Designing a minibinder for a SUF system NifU family protein

The starting design is a 63-residue minibinder that rests its second and third helices against a SUF system NifU family Fe-S cluster assembly protein from the Bacteroidota/Chlorobiota group.

Target: MHMSVQDLYNKLLIDHYKSTERRYVPESCTHTGTGHNHTCGDEITLCLTIRNGVITTASYTGKGCMICLASASMLTAAIEGQSVEEAACRINHLYELLEGRAEPSDGDPDYAALTTIRNYPMRMKCAKLAWDTVKKILGSGV

Starting design: MTAKERMRRAYRRVKRFLKKYGDNDVAEHLLAEIEIFLEYGFTEDEVEWLERRVDALEREYEQ

Predicted complex (target, then binder):
Amino acid sequence: MHMSVQDLYNKLLIDHYKSTERRYVPESCTHTGTGHNHTCGDEITLCLTIRNGVITTASYTGKGCMICLASASMLTAAIEGQSVEEAACRINHLYELLEGRAEPSDGDPDYAALTTIRNYPMRMKCAKLAWDTVKKILGSGV
Amino acid sequence: MTAKERMRRAYRRVKRFLKKYGDNDVAEHLLAEIEIFLEYGFTEDEVEWLERRVDALEREYEQ
């Protein structure tokens, strides 16, 4: 049973899941994309405003599991205010964290919760959906 | 039926599915999500989303 790790993991993700700060449809944006996780039925739409190579606004909407929505909340908070290049680097770091090639630093408490799902392929797919969607919007991945 | 009663019914549907058909990654995921929603709260939209996912799961295996 994974009660103690699962409880801590769920609490941090619950806080992000319940946050509505970045969960809205903006009046306008320059870039948008929608991602689907067909296995569990998650759907997420990301809206970015990019000006002079900087993501000035990042928001999301969607329906799905708690992990998918919490991951979108965490990602939009992390990339808003960043250059497109910085956001791409951060997304690559997130993949490394989730896939076990890196460990979270003391400055990344929100992403520490994601490392506990490394052994759960379905939950990994949920966490990656927003990252895949932004990567597609930015054209930084293949 | 209240949203909470619908969520508990969805839980029982997924438990019954697992008992009848055995291990299923989607069903196990849905079961965990329902437990979290019942513990921490949920909206009408979330119970509707879960009901649709349980409907799709059952439909896939009943043919």
């Amino acid at each position: 049973m994974h009660m103690s790790v699962q409880d801590l993991y769920n609490k941090l993700l619950i806080d992000h899941y319940k946050s509505t700060e970045r969960r809205y449809v903006p009046e306008s944006c320059t870039h948008t994309g929608t991602g689907h996780n067909h296995t569990c039925g998650d759907e997420i739409t990301l809206c970015l405003t990019i000006r002079n190579g900087v993501i000035t606004t990042a928001s999301y909407t969607g329906k799905g599991c708690m992990i998918c929505l919490a991951s979108a909340s965490m990602l939009t908070a992390a990339i808003e205010g960043q250059s497109v290049e910085e956001a791409a680097c951060r997304i690559n770091h997130l993949y490394e964290l989730l896939e076990g090639r890196a460990e979270p630093s003391d400055g990344d408490p929100d992403y520490a919760a994601l490392t506990t799902i490394r052994n759960y392929p379905m939950r990994m797919k949920c966490a990656k959906l927003a990252w895949d969607t932004v990567k597609k919007i930015l054209g930084s991945g293949v | 039926m209240t949203a909470k009663e619908r969520m508990r019914r969805a839980y029982r549907r997924v438990k019954r599915f697992l008992k009848k058909y055995g291990d299923n990654d989607v069903a196990e995921h849905l079961l965990a999500e329902i437990e979290i929603f019942l513990e921490y709260g949920f909206t009408e939209d979330e119970v509707e989303w879960l009901e649709r996912r349980v409907d799709a799961l059952e439909r896939e295996y009943e043919q």

Target residues are always marked as such; all others belong to the binder. On helix 2, E33 hydrogen-bonds to the backbone of target M66, while I36, F37 and Y40 cover target I14, Y17 and M66. On helix 3, E46 hydrogen-bonds to target Y17, W49 lies across target K63, G64 and C65, and R53 meets the target loop at C40 and G41.

All structures and binding changes here are computed, not measured. Each round makes replacements in the template, the best design so far, and is judged against it.

1. Problem: Can you tell whether E33K with Y40K compromises binding? Solution: Yes, predicted binding is severely compromised. E33 and Y40 tie helix 2 to target M66, I14 and K18, and with lysines there the binder cannot be placed reliably. Either the charge reversal or the lost ring could be responsible.

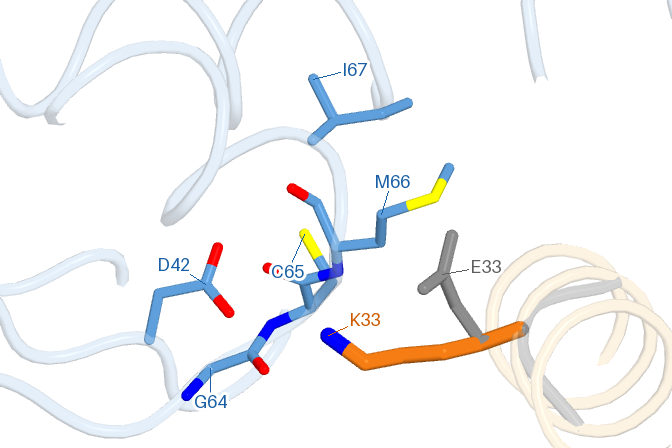
E33K overlaid on the earlier pose near target C65 and M66, with the old side chain gray, the new one orange and target residues blue. These views use one predicted model apiece and draw its polar contacts as dashes; the discussion ignores those that don't recur across predictions.

2. Problem: Do E33Q, E46H and R53F reduce binding to the target? Solution: Yes, they are predicted to reduce it. The original residues hydrogen-bond to target M66, Y17 and C40, respectively. The variant has no dependable pose, so the loss cannot be traced to one bond.

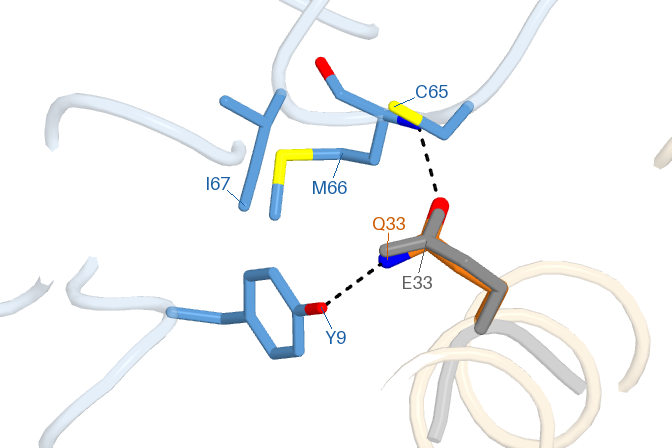
E33Q beside target Y9, C65 and M66.

3. Problem: Would I36V, E46K and R53E hurt how this binder sticks? Solution: Yes, they are predicted to hurt. Valine shortens a side chain resting on target I14 and M66, and the other replacements reverse charges facing target Y17 and C40. Where the variant sits is uncertain.

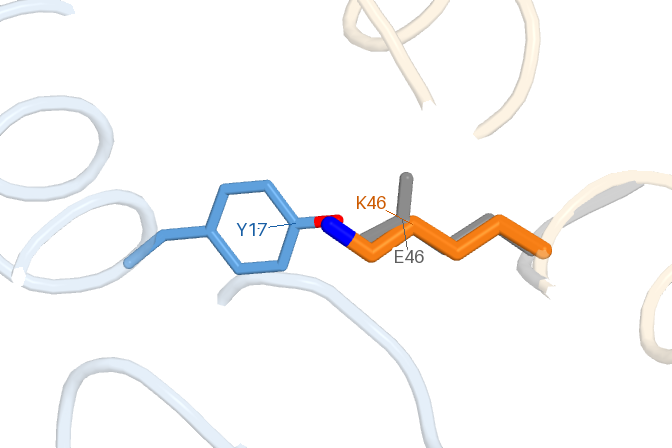
E46K overlaid on the earlier pose beside target Y17.

4. Problem: If we swap in E28Q and E35R, does the binder hold on any differently? Solution: Yes, it is predicted to hold better, and it becomes the template. Neither helix 2 glutamate has a steady partner, whereas Q28 rests on target V5 and R35 hydrogen-bonds to target Q6. The binder shifts, pairing D25 with target R123 and H29 with target Y9. Engaging the target's first helix probably helps.

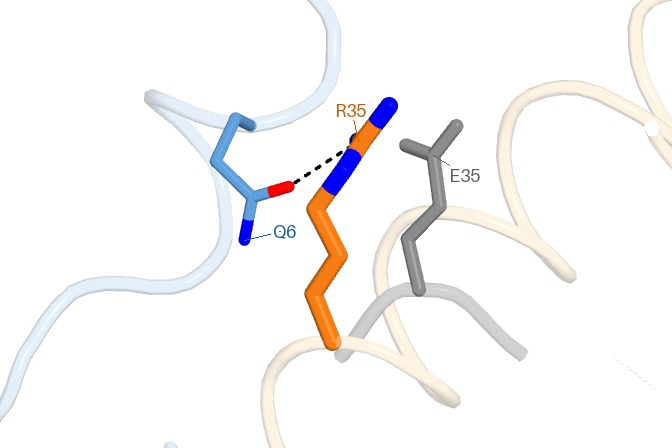
E35R beside target Q6.

5. Problem: Does the E33V, R53F variant hold on more tightly? Solution: Seemingly not; its predicted grip loosens greatly. In the template, E33 touches target Y9 and bonds to the target M66 backbone, while R53 leans on target C65. Neither new side chain can hydrogen-bond, and no clear binding arrangement emerges.

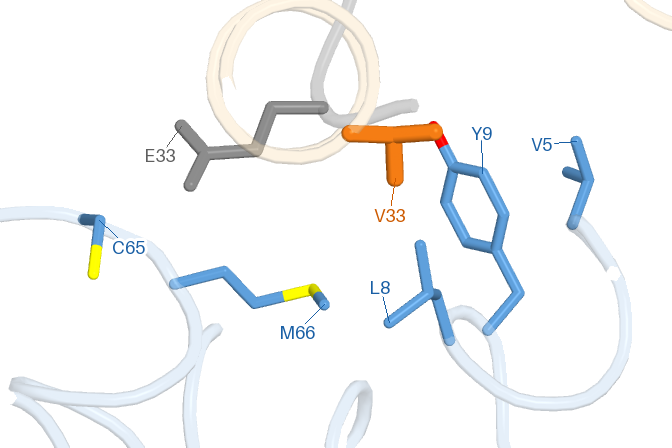
E33V near target Y9, C65 and M66.

6. Problem: Can you tell whether E33D with E46Y compromises binding? Solution: Yes, modelled binding falls sharply. The acid facing target M66 shortens, and the one bonded to target Y17 becomes a bulky ring. The pose is uncertain, and the two effects cannot be separated.

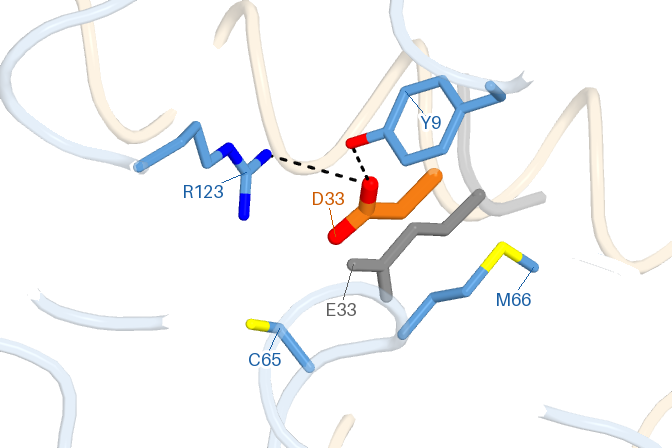
E33D near target Y9, M66 and R123.

7. Problem: Do H29Q and R52E reduce binding? Solution: No, predicted binding holds about level, and the template stays. Position 29 trades its hydrogen bond with target Y9 for one with target R123. On helix 3, E52 forms a salt bridge with target K63, where R52 has no steady partner. Gains and losses may cancel.

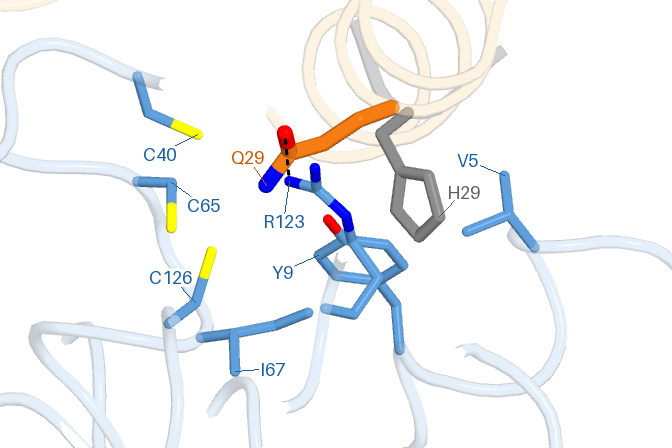
H29Q among target V5, Y9, C65 and R123.

8. Problem: Would E33P and R52W hurt how the binder sticks? Solution: Yes, they are predicted to hurt badly. Proline cannot reproduce E33's bond to target M66 and may distort helix 2, while tryptophan replaces an arginine without a lasting contact. No reliable pose is available to test that explanation.

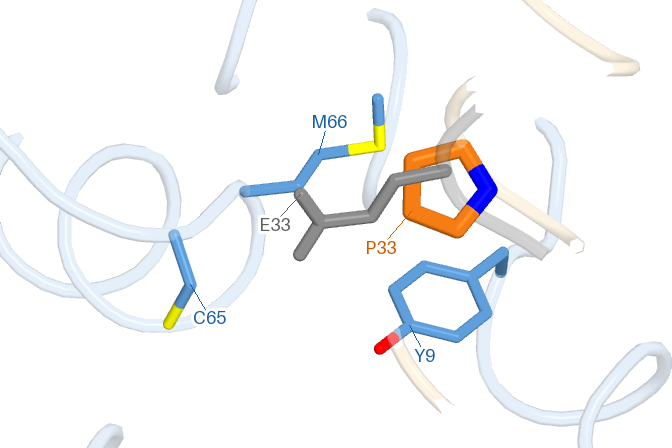
E33P beside target Y9, C65 and M66.

9. Problem: If we swap in A32D, E33D and R52E, does the hold change? Solution: Yes, the computed hold improves, making this the template. The binder shifts: position 32 moves from target Q6 and Y9 to target V5, and position 33 leaves target M66 for a salt bridge with target R123. E52 only grazes target K63, but E46 gains a salt bridge with target R23. E33D also appears in round 6, so its effect may depend on its company, including an intact E46.

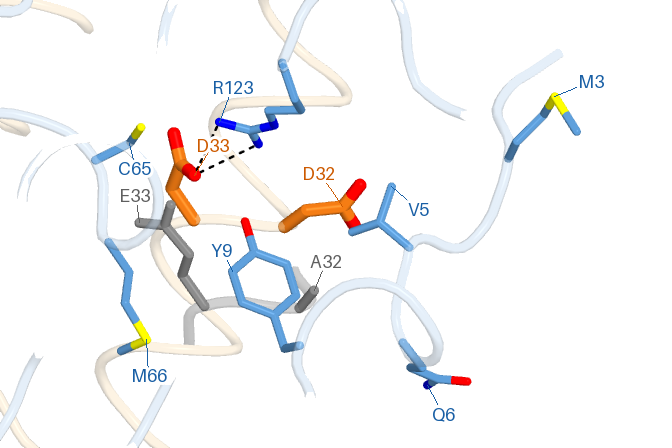
E33D and A32D near target V5, Y9, M66 and R123.

10. Problem: Does the D32I, E52D variant hold on more tightly? Solution: Seemingly not; its modelled grip loosens. Position 32 exchanges target V5 for target M3 and Y9, and the shorter D52 finds no steady partner. Elsewhere, hydrogen bonds from E46 to target Y17 and from Y40 to target K18 disappear, perhaps outweighing the new contacts.

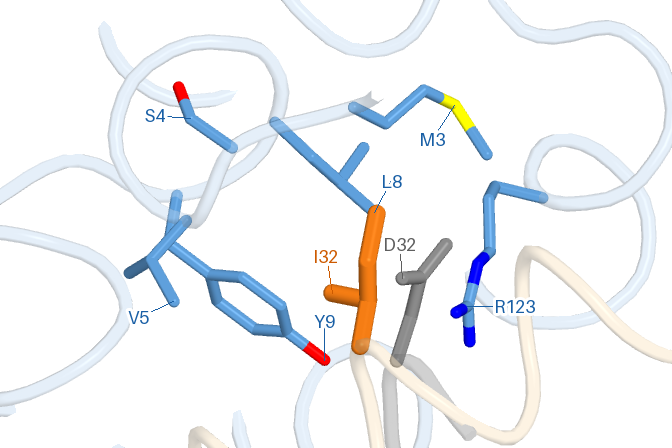
D32I near target M3, V5 and Y9.

11. Problem: Can you tell whether H29Q with L50S compromises binding? Solution: It doesn't; predicted binding strengthens, and both replacements enter the template. Q29 rests on target M122 and R123 as histidine does, minus a backbone hydrogen bond. Position 50, on helix 3, has no steady target contact either way. The contacts don't explain this gain.

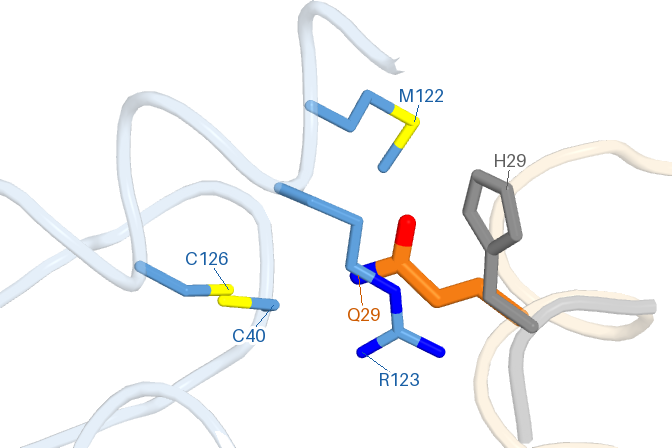
H29Q beside target M122 and R123.

12. Problem: Do D25E, W49N and A56R reduce binding? Solution: Yes, the predicted reduction is large. W49 spans target K63, G64 and C65 and bonds to the target G41 backbone, whereas N49 offers only a bond to the target G64 backbone. E25 newly reaches target M122, and R56 target H38, C40 and G41, but the binder shifts and D33 loses its salt bridge. Removing the broad ring is a plausible cause.

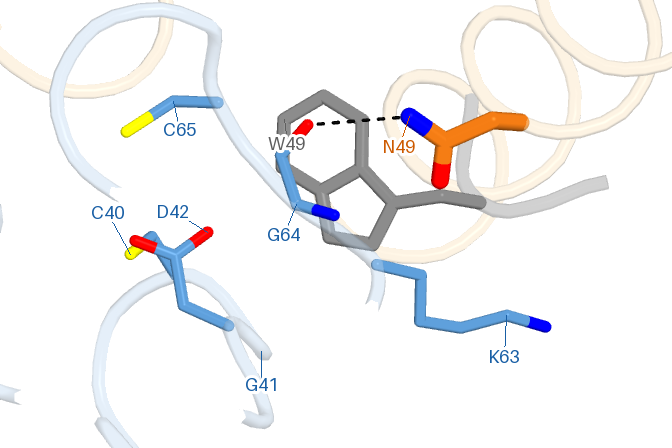
W49N near target G41, K63, G64 and C65.

13. Problem: Would Y40D and W49F hurt how the binder sticks? Solution: Yes, they are expected to hurt greatly. Position 40 lets go of target Q6, I14 and K18, and F49 makes no lasting contact in the shifted pose. Phenylalanine is smaller than tryptophan and lacks its NH donor, so aromatic character alone may not suffice, though Y40D clouds the comparison.

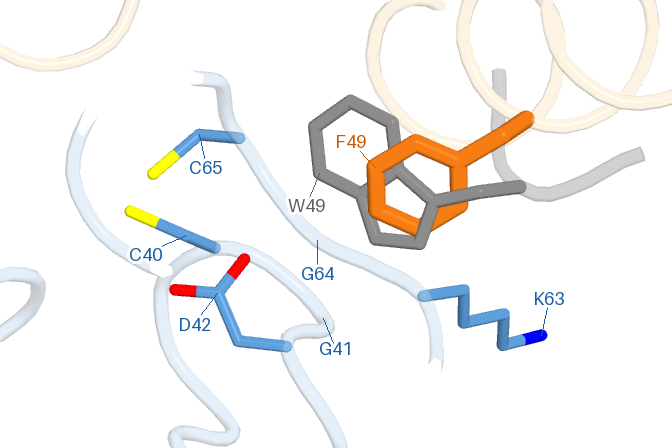
W49F near target G41, K63, G64 and C65.

14. Problem: If we swap in just W49N and A56R, does the binder hold on any differently? Solution: Yes, its predicted hold is far weaker. N49 again trades tryptophan's packing for a bond to target G64, while R56 reaches the target loop around C40. The loss seen in round 12 therefore does not require D25E.

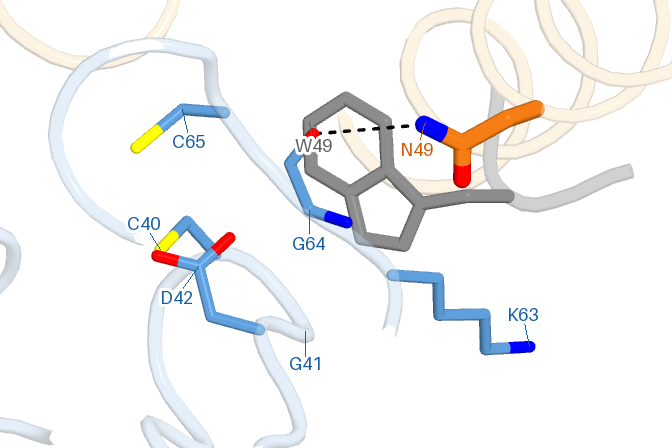
W49N with target C40, G41, K63 and G64.

15. Problem: Does the D25E, Y40D variant hold on more tightly? Solution: Seemingly not; its computed grip loosens sharply. E25 gains contact with target M122, but D40 merely brushes target I14 and K18 and lacks tyrosine's bond to target Q6. A short acid is probably poor cover for a hydrophobic isoleucine. D45 also loses its salt bridge with target R23.

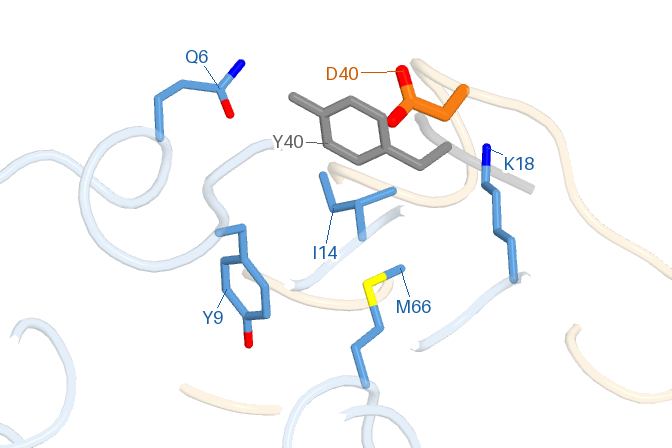
Y40D near target Q6, I14 and K18.

16. Problem: Can you tell whether Q29M, D45V and E46Y compromise binding? Solution: Yes, predicted binding suffers heavily. M29 keeps target M122 and R123 as neighbors, V45 touches target K63, and Y46 still lies against target Y17 and L69. However, the salt bridges from D45 and E46 to target R23 give way to a tyrosine hydrogen bond, suggesting that charge pairing matters here.

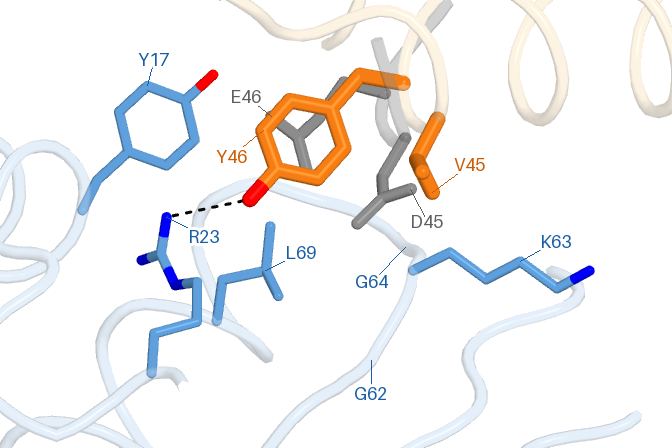
E46Y and D45V near target Y17, R23, K63 and L69.

17. Problem: Do W49N and V54I reduce binding? Solution: Yes, modelled binding drops steeply. Position 54, on helix 3, has no steady target contact before or after. N49 bonds only to target G64, and the shifted binder loses the D33 and D45 salt bridges. The missing tryptophan is the likeliest cause.

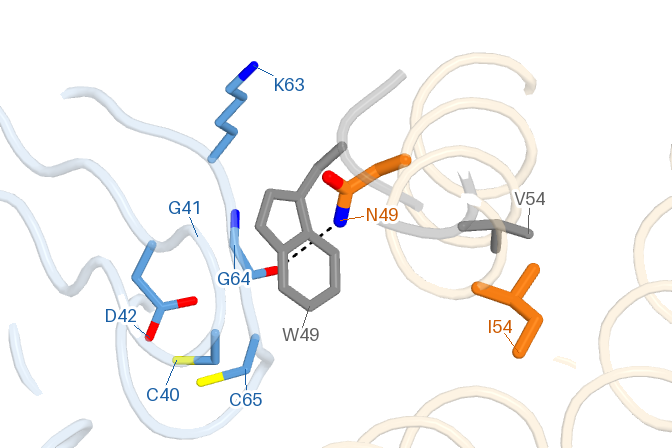
W49N and V54I with target G41, K63, G64 and C65.

The best design is the template from round 11, which carries E28Q, H29Q, A32D, E33D, E35R, L50S and R52E. It is predicted to bind far better than the starting design, through a confidently modelled interface.

Final design: MTAKERMRRAYRRVKRFLKKYGDNDVAQQLLDDIRIFLEYGFTEDEVEWSEERVDALEREYEQ

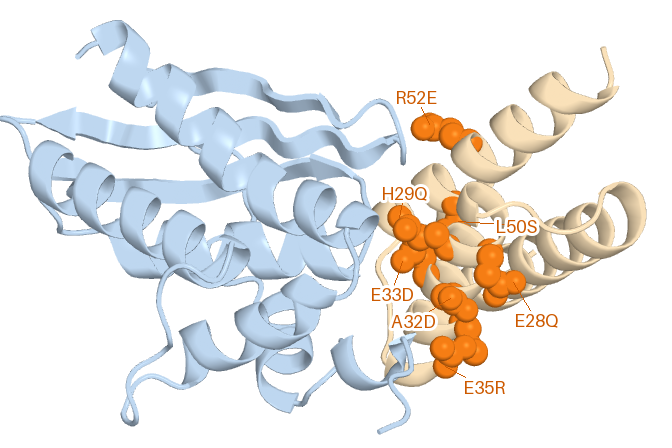
The final complex, with the target pale blue, the binder pale orange and side chains that differ from the start as orange spheres.

The predictions favor an aromatic and hydrophobic center. Tryptophan at 49 covers target K63 to C65 while bonding to the target G41 backbone, and tyrosine at 40 covers target I14 while bonding to target Q6. Nearby, I36 and F37 lie against target Y9, Y17, C65 and M66.

Around that center, they favor acids facing the target's basic residues: D33 with target R123, D45 and E46 with target R23, and E48 and E52 with target K63. Q29, D32, R35 and R53 supply a polar rim against target M122, V5, Q6 and C40, respectively.

They disfavor smaller residues at 49, aspartate at 40, and giving up the acid at 33 or 46. Because every round combines replacements, these preferences are inferences from recurring patterns.